The target is a putative pre-16S rRNA nuclease from the Parcubacteria group.

Target sequence: MRLLGIDYGEKRIGLALSDQEQNMAFPYGVISNNHNIFTELKSLCKKEKVEKIILGYPLDYKNQPTTATPMVLEFKTKLEQKLGLSVELEKEVLTTKEAAQIQGYHKKIDASAAALILNSYLMRKNMIK

Starting nanobody, numbered sequentially along its chain: DVQLQASGGGSVQAGGSLRLSCVASQNLSDFLVVGWYRQVPGSQRERVALIAGDFIKYAGSVEGRFTISRDNAKNSIYLQMNNLKPEDSAVYYCRAEGSPAYWGQGTQVTVSS

A model of the two together, with the target as the first chain:
Amino acid sequence: MRLLGIDYGEKRIGLALSDQEQNMAFPYGVISNNHNIFTELKSLCKKEKVEKIILGYPLDYKNQPTTATPMVLEFKTKLEQKLGLSVELEKEVLTTKEAAQIQGYHKKIDASAAALILNSYLMRKNMIK
Amino acid sequence: DVQLQASGGGSVQAGGSLRLSCVASQNLSDFLVVGWYRQVPGSQRERVALIAGDFIKYAGSVEGRFTISRDNAKNSIYLQMNNLKPEDSAVYYCRAEGSPAYWGQGTQVTVSS
């Protein structure tokens, strides 16, 4: 089954998926953060056979919470409640430059940021194995 | 279980073109991630191109020269290879995601100077 990577934003949410072997992450898309968000994410997770969500956890350079951190923690709780899936936080240490390098040609930074988050998790998980 | 049958390899002079085909034994649309890999003797198999939903990625050494595509109605994955170079010589394998992944048997590409 796949993992879903999420880069939370107040207006838009960046999405990434893993392959079924959970060896790589790829940018998937961007969806609007509106009242339909959990219905859309539940449908996506069923369609793509997602078993777990990896949610970016925004911290600054010194590992301190940002103004976005409380909203991400609320979002995690709602994801768990409404989708019935496990959600794990992945520390966001990525810069905008790194996200842009993944996108390369189109500068769709939100989906690339989600792919960086998910790939960071996969690299740690697969190397520890 | 899915079986993948690769074909279209052969010998060609540098600058030439080849088109590889890979036919799946069952509905290719069940696989979000498909791709082409290649291997020279003594080296690890390397990814050449992949399709993951709407996302397409190429190895830097082939970008601009190779084009991956899929046709779910024909259960087929293709690799169009243009402006071939001697360093493109390898056995080419198609792959579909799975646990474990499904691999084609390979097709030899030989590019002479």

All structures and binding outcomes described here are computed predictions, and none has been measured.

## Leu32Phe/Phe55Tyr/Gly98Arg

The variant Leu32Phe/Phe55Tyr/Gly98Arg is expected to reduce affinity sharply relative to the starting design, which serves as the baseline. Originally, Leu32 in CDR1 lies against target Arg2 and Phe26, Phe55 in CDR2 meets target Phe26 and Pro27, and Gly98 in CDR3 only grazes target Gln20 and Glu21. All three side chains grow, but the variant cannot be placed reliably, and no single substitution can be blamed.

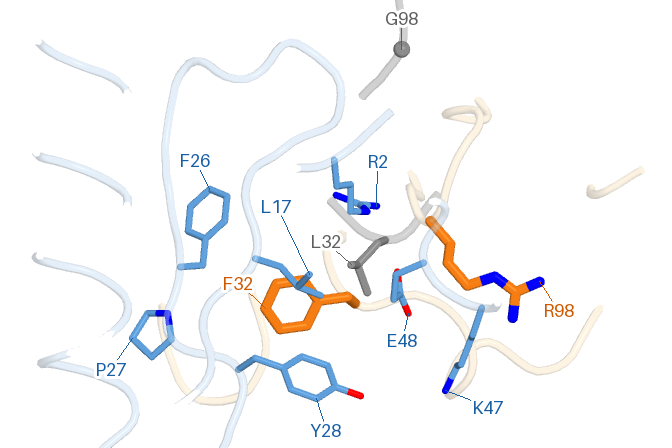
Leu32Phe and Gly98Arg near target Arg2, Phe26 and Tyr28, with old side chains in gray, new ones in orange and target residues in blue. Dashes in these pictures mark polar contacts in a single prediction; a bond that most other predictions lack is treated as absent in the text.

## Glu97Tyr

A large loss of affinity is predicted for Glu97Tyr. The baseline's CDR3 glutamate forms a salt bridge with target Arg2, rests against target Gln20 and hydrogen-bonds to that residue's backbone. Tyrosine is bulkier and uncharged, and the lost charge pairing may be why no dependable binding mode emerges.

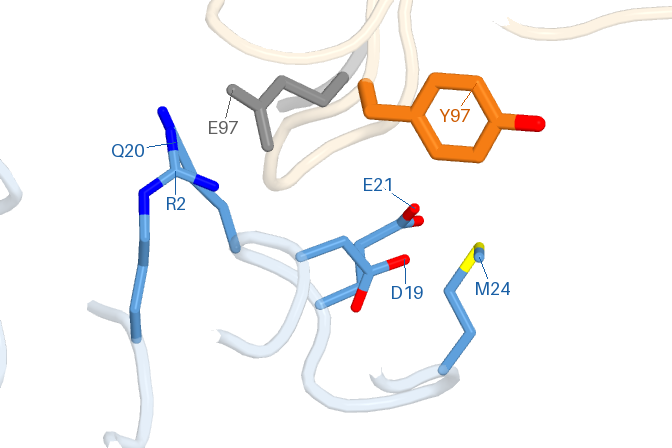
Glu97Tyr laid onto the baseline pose, with target Arg2, Gln20 and Glu21.

## Leu32Phe

On its own, Leu32Phe is expected to reduce affinity greatly. An aromatic ring could in principle take over leucine's contacts with target Arg2 and Phe26, yet the modelled complex becomes uncertain. The contacts do not explain this result.

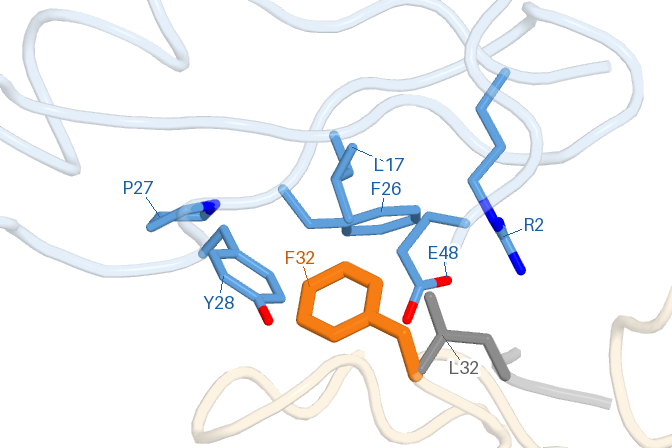
Leu32Phe with target Arg2, Leu17, Phe26 and Tyr28.

## Ala52Val/Glu97Thr/Ala101His

Predicted affinity falls steeply with Ala52Val/Glu97Thr/Ala101His, and the variant has no well-defined position on the target. In the baseline, Ala52 in CDR2 touches target Phe26, while the backbone of Ala101 in CDR3 hydrogen-bonds to target Glu21. Threonine cannot reproduce the salt bridge from Glu97 to target Arg2, which is a plausible cause, although the other substitutions may contribute.

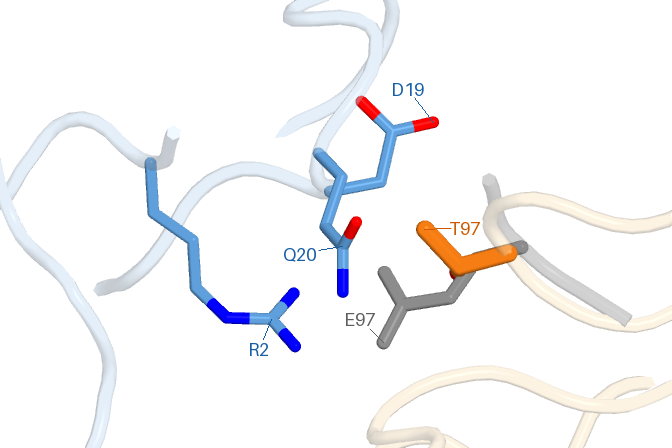
Glu97Thr laid onto the baseline pose, with target Arg2, Asp19 and Gln20.

## Val33Met/Ala52Ile/Ser99Arg

Val33Met/Ala52Ile/Ser99Arg is expected to reduce affinity markedly. Val33 in CDR1 and Ala52 both lean on target Phe26, whereas Ser99 in CDR3 merely brushes target Gln20 and Glu21. Enlarging both nonpolar residues may crowd the target's ring, but without a trustworthy model of the complex this remains an inference.

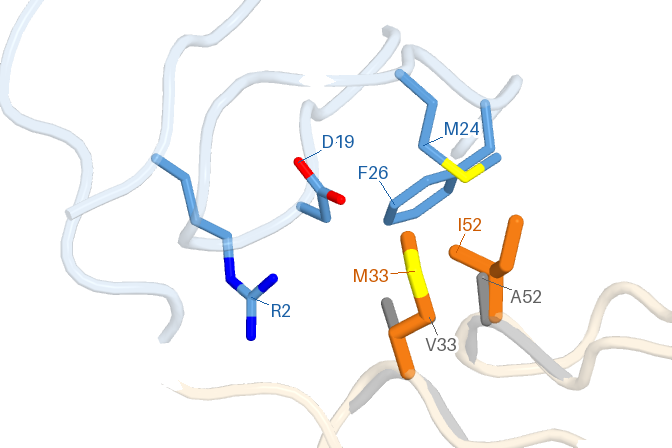
Val33Met and Ala52Ile laid onto the baseline pose, with target Asp19, Met24 and Phe26.

## Gly53Gln

Gly53Gln is expected to leave affinity essentially unchanged. Gly53 in CDR2 has no lasting contact with the target, and the glutamine reaches out to lie against target Tyr28. There is evidently room for a side chain here, but the added contact brings no clear benefit and the baseline keeps its glycine.

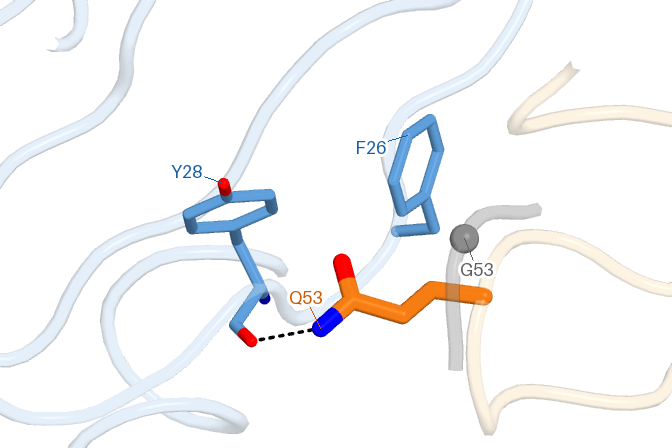
Gly53Gln with target Phe26 and Tyr28.

## Val33Ile/Ala52Phe/Phe55Tyr

The combination Val33Ile/Ala52Phe/Phe55Tyr lowers predicted affinity. All three original residues contact target Phe26, and the variant no longer settles convincingly on the target. The step from a methyl group to a benzyl group at position 52 is the largest change in volume and a candidate cause, though it is not tested alone.

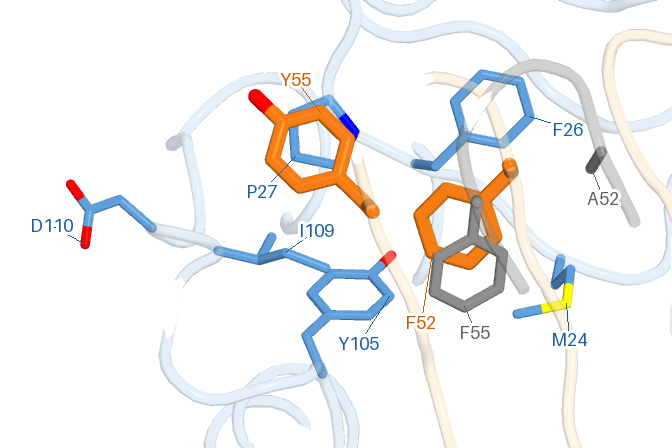
Phe55Tyr and Ala52Phe with target Met24, Phe26, Pro27 and Tyr105.

## Leu32Asp/Ala52Leu/Ser99Asp

Leu32Asp/Ala52Leu/Ser99Asp is expected to reduce affinity severely, and its binding geometry is unresolved. Aspartate at position 32 might pair with target Arg2, but it gives up leucine's nonpolar surface against target Phe26. Position 52 again gains bulk, and Asp99 could bring a negative charge near target Glu21. Any of these may matter.

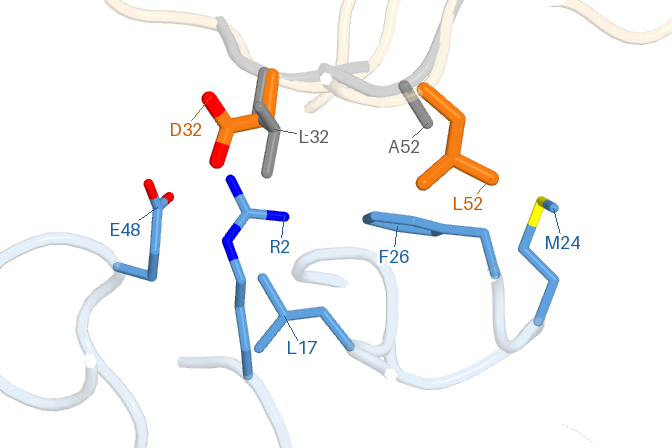
Ala52Leu and Leu32Asp laid onto the baseline pose, with target Arg2, Met24 and Phe26.

## Val33Pro/Ala52Ile/Glu97Asn

Much weaker binding is predicted for Val33Pro/Ala52Ile/Glu97Asn. The substitutions alter both the packing of Val33 and Ala52 on target Phe26 and the charge that pairs Glu97 with target Arg2. Proline also removes a backbone hydrogen-bond donor. With no reliable arrangement of the complex, these effects cannot be separated.

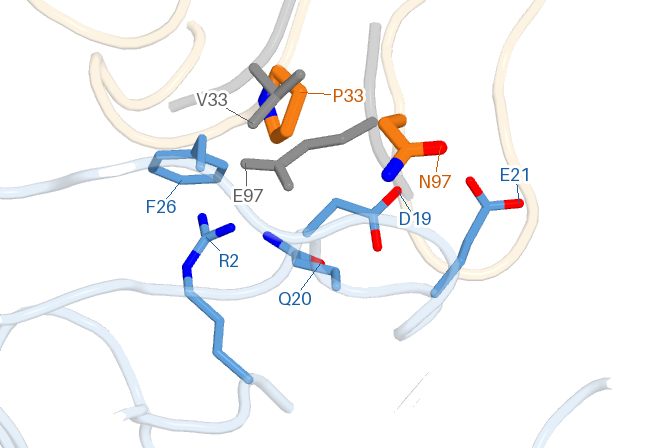
Glu97Asn and Val33Pro laid onto the baseline pose, with target Arg2, Gln20 and Phe26.

## Leu32Asn

Leu32Asn is expected to reduce affinity, and it leaves the nanobody's placement in doubt. Asparagine resembles leucine in shape but ends in a polar amide. That group is probably a poorer partner for target Phe26 and the aliphatic stem of target Arg2.

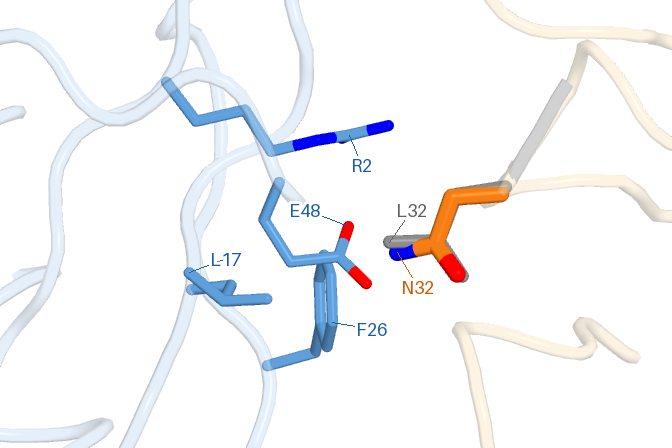
Leu32Asn with target Arg2, Leu17 and Phe26.

## Val33Ile/Leu50Pro/Gly53Gln

The variant Val33Ile/Leu50Pro/Gly53Gln is expected to enhance affinity and becomes the baseline. Ile33 keeps valine's contact with target Phe26 and, being one carbon larger, also reaches target Asp19. Pro50 in CDR2 rests on target Met24 as leucine did, and Gln53 again lies against target Tyr28. Elsewhere, the binder's Ser99 gains a hydrogen bond to target Gln20.

Because Gly53Gln alone was neutral, the gain probably involves Ile33, Pro50 or an interplay among the substitutions. Ile33 also appeared in an unfavorable variant, so it is no guarantee of improvement.

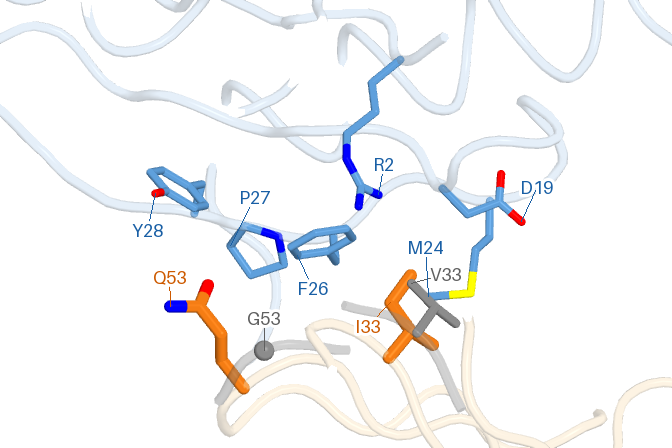
Val33Ile and Gly53Gln with target Asp19, Phe26 and Tyr28.

## Glu97Leu

Against the new baseline, Glu97Leu is expected to reduce affinity drastically. Leucine offers surface for packing against target Gln20, but it can form neither the salt bridge to target Arg2 nor a side-chain hydrogen bond. The prediction yields no credible complex, which suggests that nonpolar contact cannot replace these polar interactions.

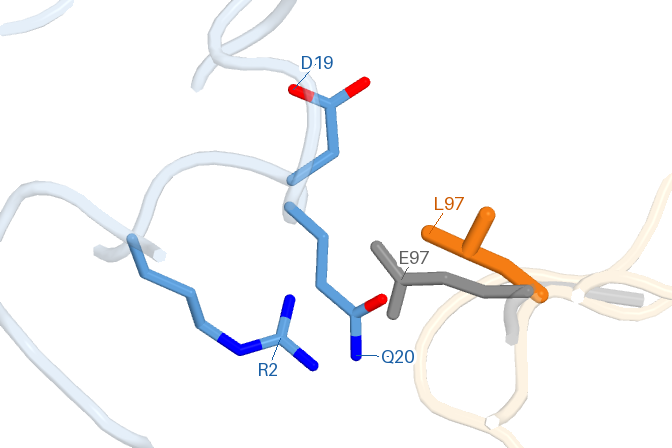
Glu97Leu laid onto the baseline pose, with target Arg2, Asp19 and Gln20.

## Leu32Ile

Leu32Ile causes a large drop in predicted affinity. In this baseline Leu32 contacts only target Phe26, and with isoleucine the docking becomes unreliable. The two residues are isomers, so hydrophobicity alone seems insufficient. Branching next to the backbone may fit poorly here, although the contacts do not establish this.

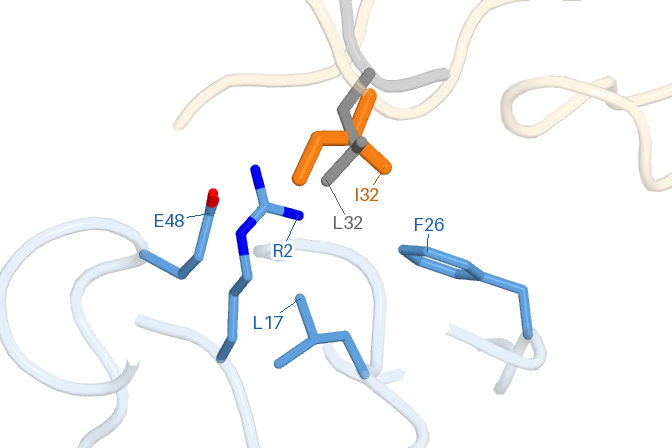
Leu32Ile with target Arg2, Leu17 and Phe26.

## Leu32Phe with Ile33, Pro50 and Gln53

In this setting, Leu32Phe is expected to enhance affinity greatly, and it is carried into the baseline. Where leucine touched only target Phe26, the ring spans target Arg2, Leu17, Phe26 and Tyr28. A broad aromatic face suits such a patch of nonpolar side chains bordered by an arginine.

The binder's other contacts shift too. Pro50 now reaches target Phe26, and Gln53 trades its packing on target Tyr28 for hydrogen bonds to the backbone of target Pro27 and Tyr28. Phe55 loses touch with target Phe26, and Ser99 gives up its hydrogen bond to target Gln20.

The same substitution was strongly unfavorable in the starting design. Its benefit therefore depends on one or more of the changes at positions 33, 50 and 53, which perhaps let the nanobody sit in a way that accommodates the ring.

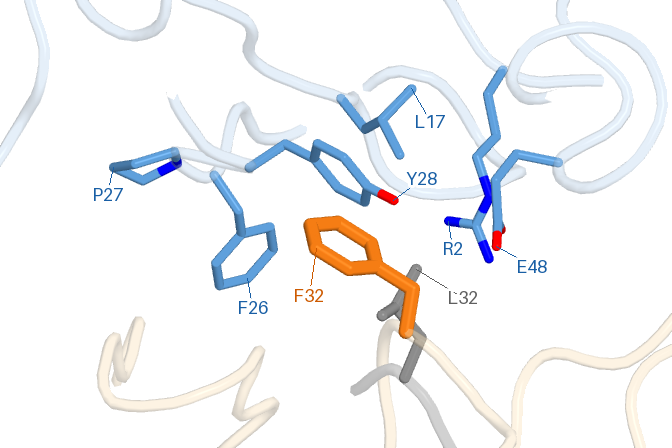
Leu32Phe with target Arg2, Leu17, Phe26 and Tyr28.

## Glu97Thr

Glu97Thr, made alone, is expected to reduce affinity sharply. The baseline glutamate lies against target Arg2, Asp19 and Gln20, retaining its salt bridge to Arg2 and its hydrogen bond to the Gln20 backbone. It also sits near the like charges of target Asp19 and Glu21. Short, neutral threonine would relieve that repulsion, yet the binding mode becomes uncertain, so the glutamate's favorable interactions appear to outweigh the cost.

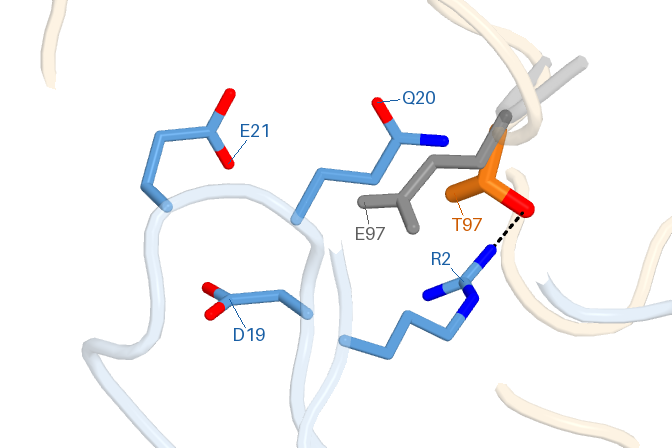
Glu97Thr with target Arg2, Asp19, Gln20 and Glu21.

## Asp54Glu/Phe55Leu/Tyr58Leu

Predicted affinity declines steeply with the CDR2 substitutions Asp54Glu/Phe55Leu/Tyr58Leu, and no convincing complex is obtained. Of the original residues, only Phe55 makes a steady contact, with target Pro27. Aromatic rings stack well on proline, so losing this one may matter, but Asp54 and Tyr58 could also help to shape the loop.

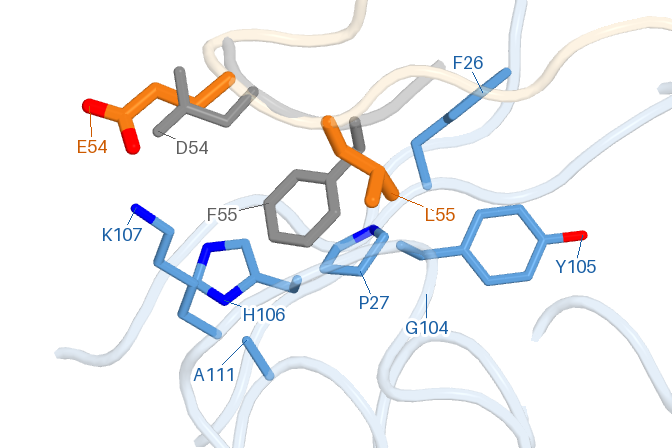
Phe55Leu and Asp54Glu with target Phe26, Pro27, Tyr105 and His106.

## What the target favors

The best design carries Leu32Phe/Val33Ile/Leu50Pro/Gly53Gln. It is expected to bind far more strongly than the starting nanobody, although its interface is predicted with only moderate confidence.

Final sequence: DVQLQASGGGSVQAGGSLRLSCVASQNLSDFFIVGWYRQVPGSQRERVAPIAQDFIKYAGSVEGRFTISRDNAKNSIYLQMNNLKPEDSAVYYCRAEGSPAYWGQGTQVTVSS

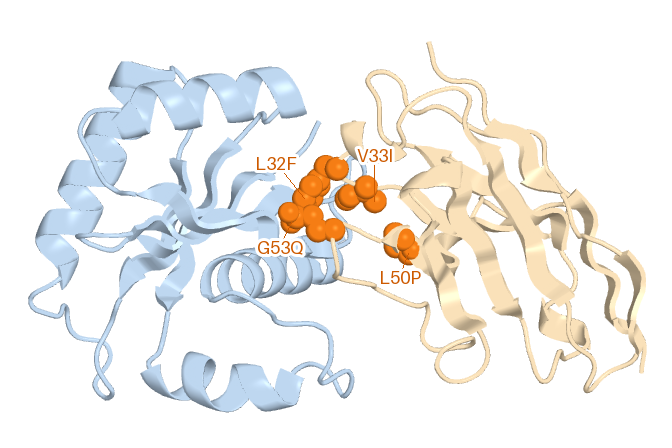
The final complex, with the target in pale blue, the binder in pale orange and side chains that differ from the start as orange spheres.

The predictions favor close, largely nonpolar packing around the strand that bears target Phe26. The binder's Phe32, Ile33, Pro50, Ala52 and Lys57 surround that residue, while Pro50, Lys57 and framework Arg47 cover target Met24. Position 32 does best with phenylalanine, but only in the design that already has Ile33, Pro50 and Gln53. Further along the strand, Gln53 supplies hydrogen bonds to the target backbone, and Phe55 presents a ring to target Pro27.

At the neighboring target loops, the predictions favor complementary charges from CDR3. Glu97 pairs with target Arg2 and Arg95 with target Glu21, while the backbone of Gly98 hydrogen-bonds to target Gln20.

The clearest change to avoid is replacing Glu97 with an uncharged residue, since every such variant is predicted to bind much more weakly. Asparagine and isoleucine are also disfavored at position 32. Keeping Ala52 small and retaining Phe55 is prudent, although the unfavorable substitutions at those positions were only ever made alongside others.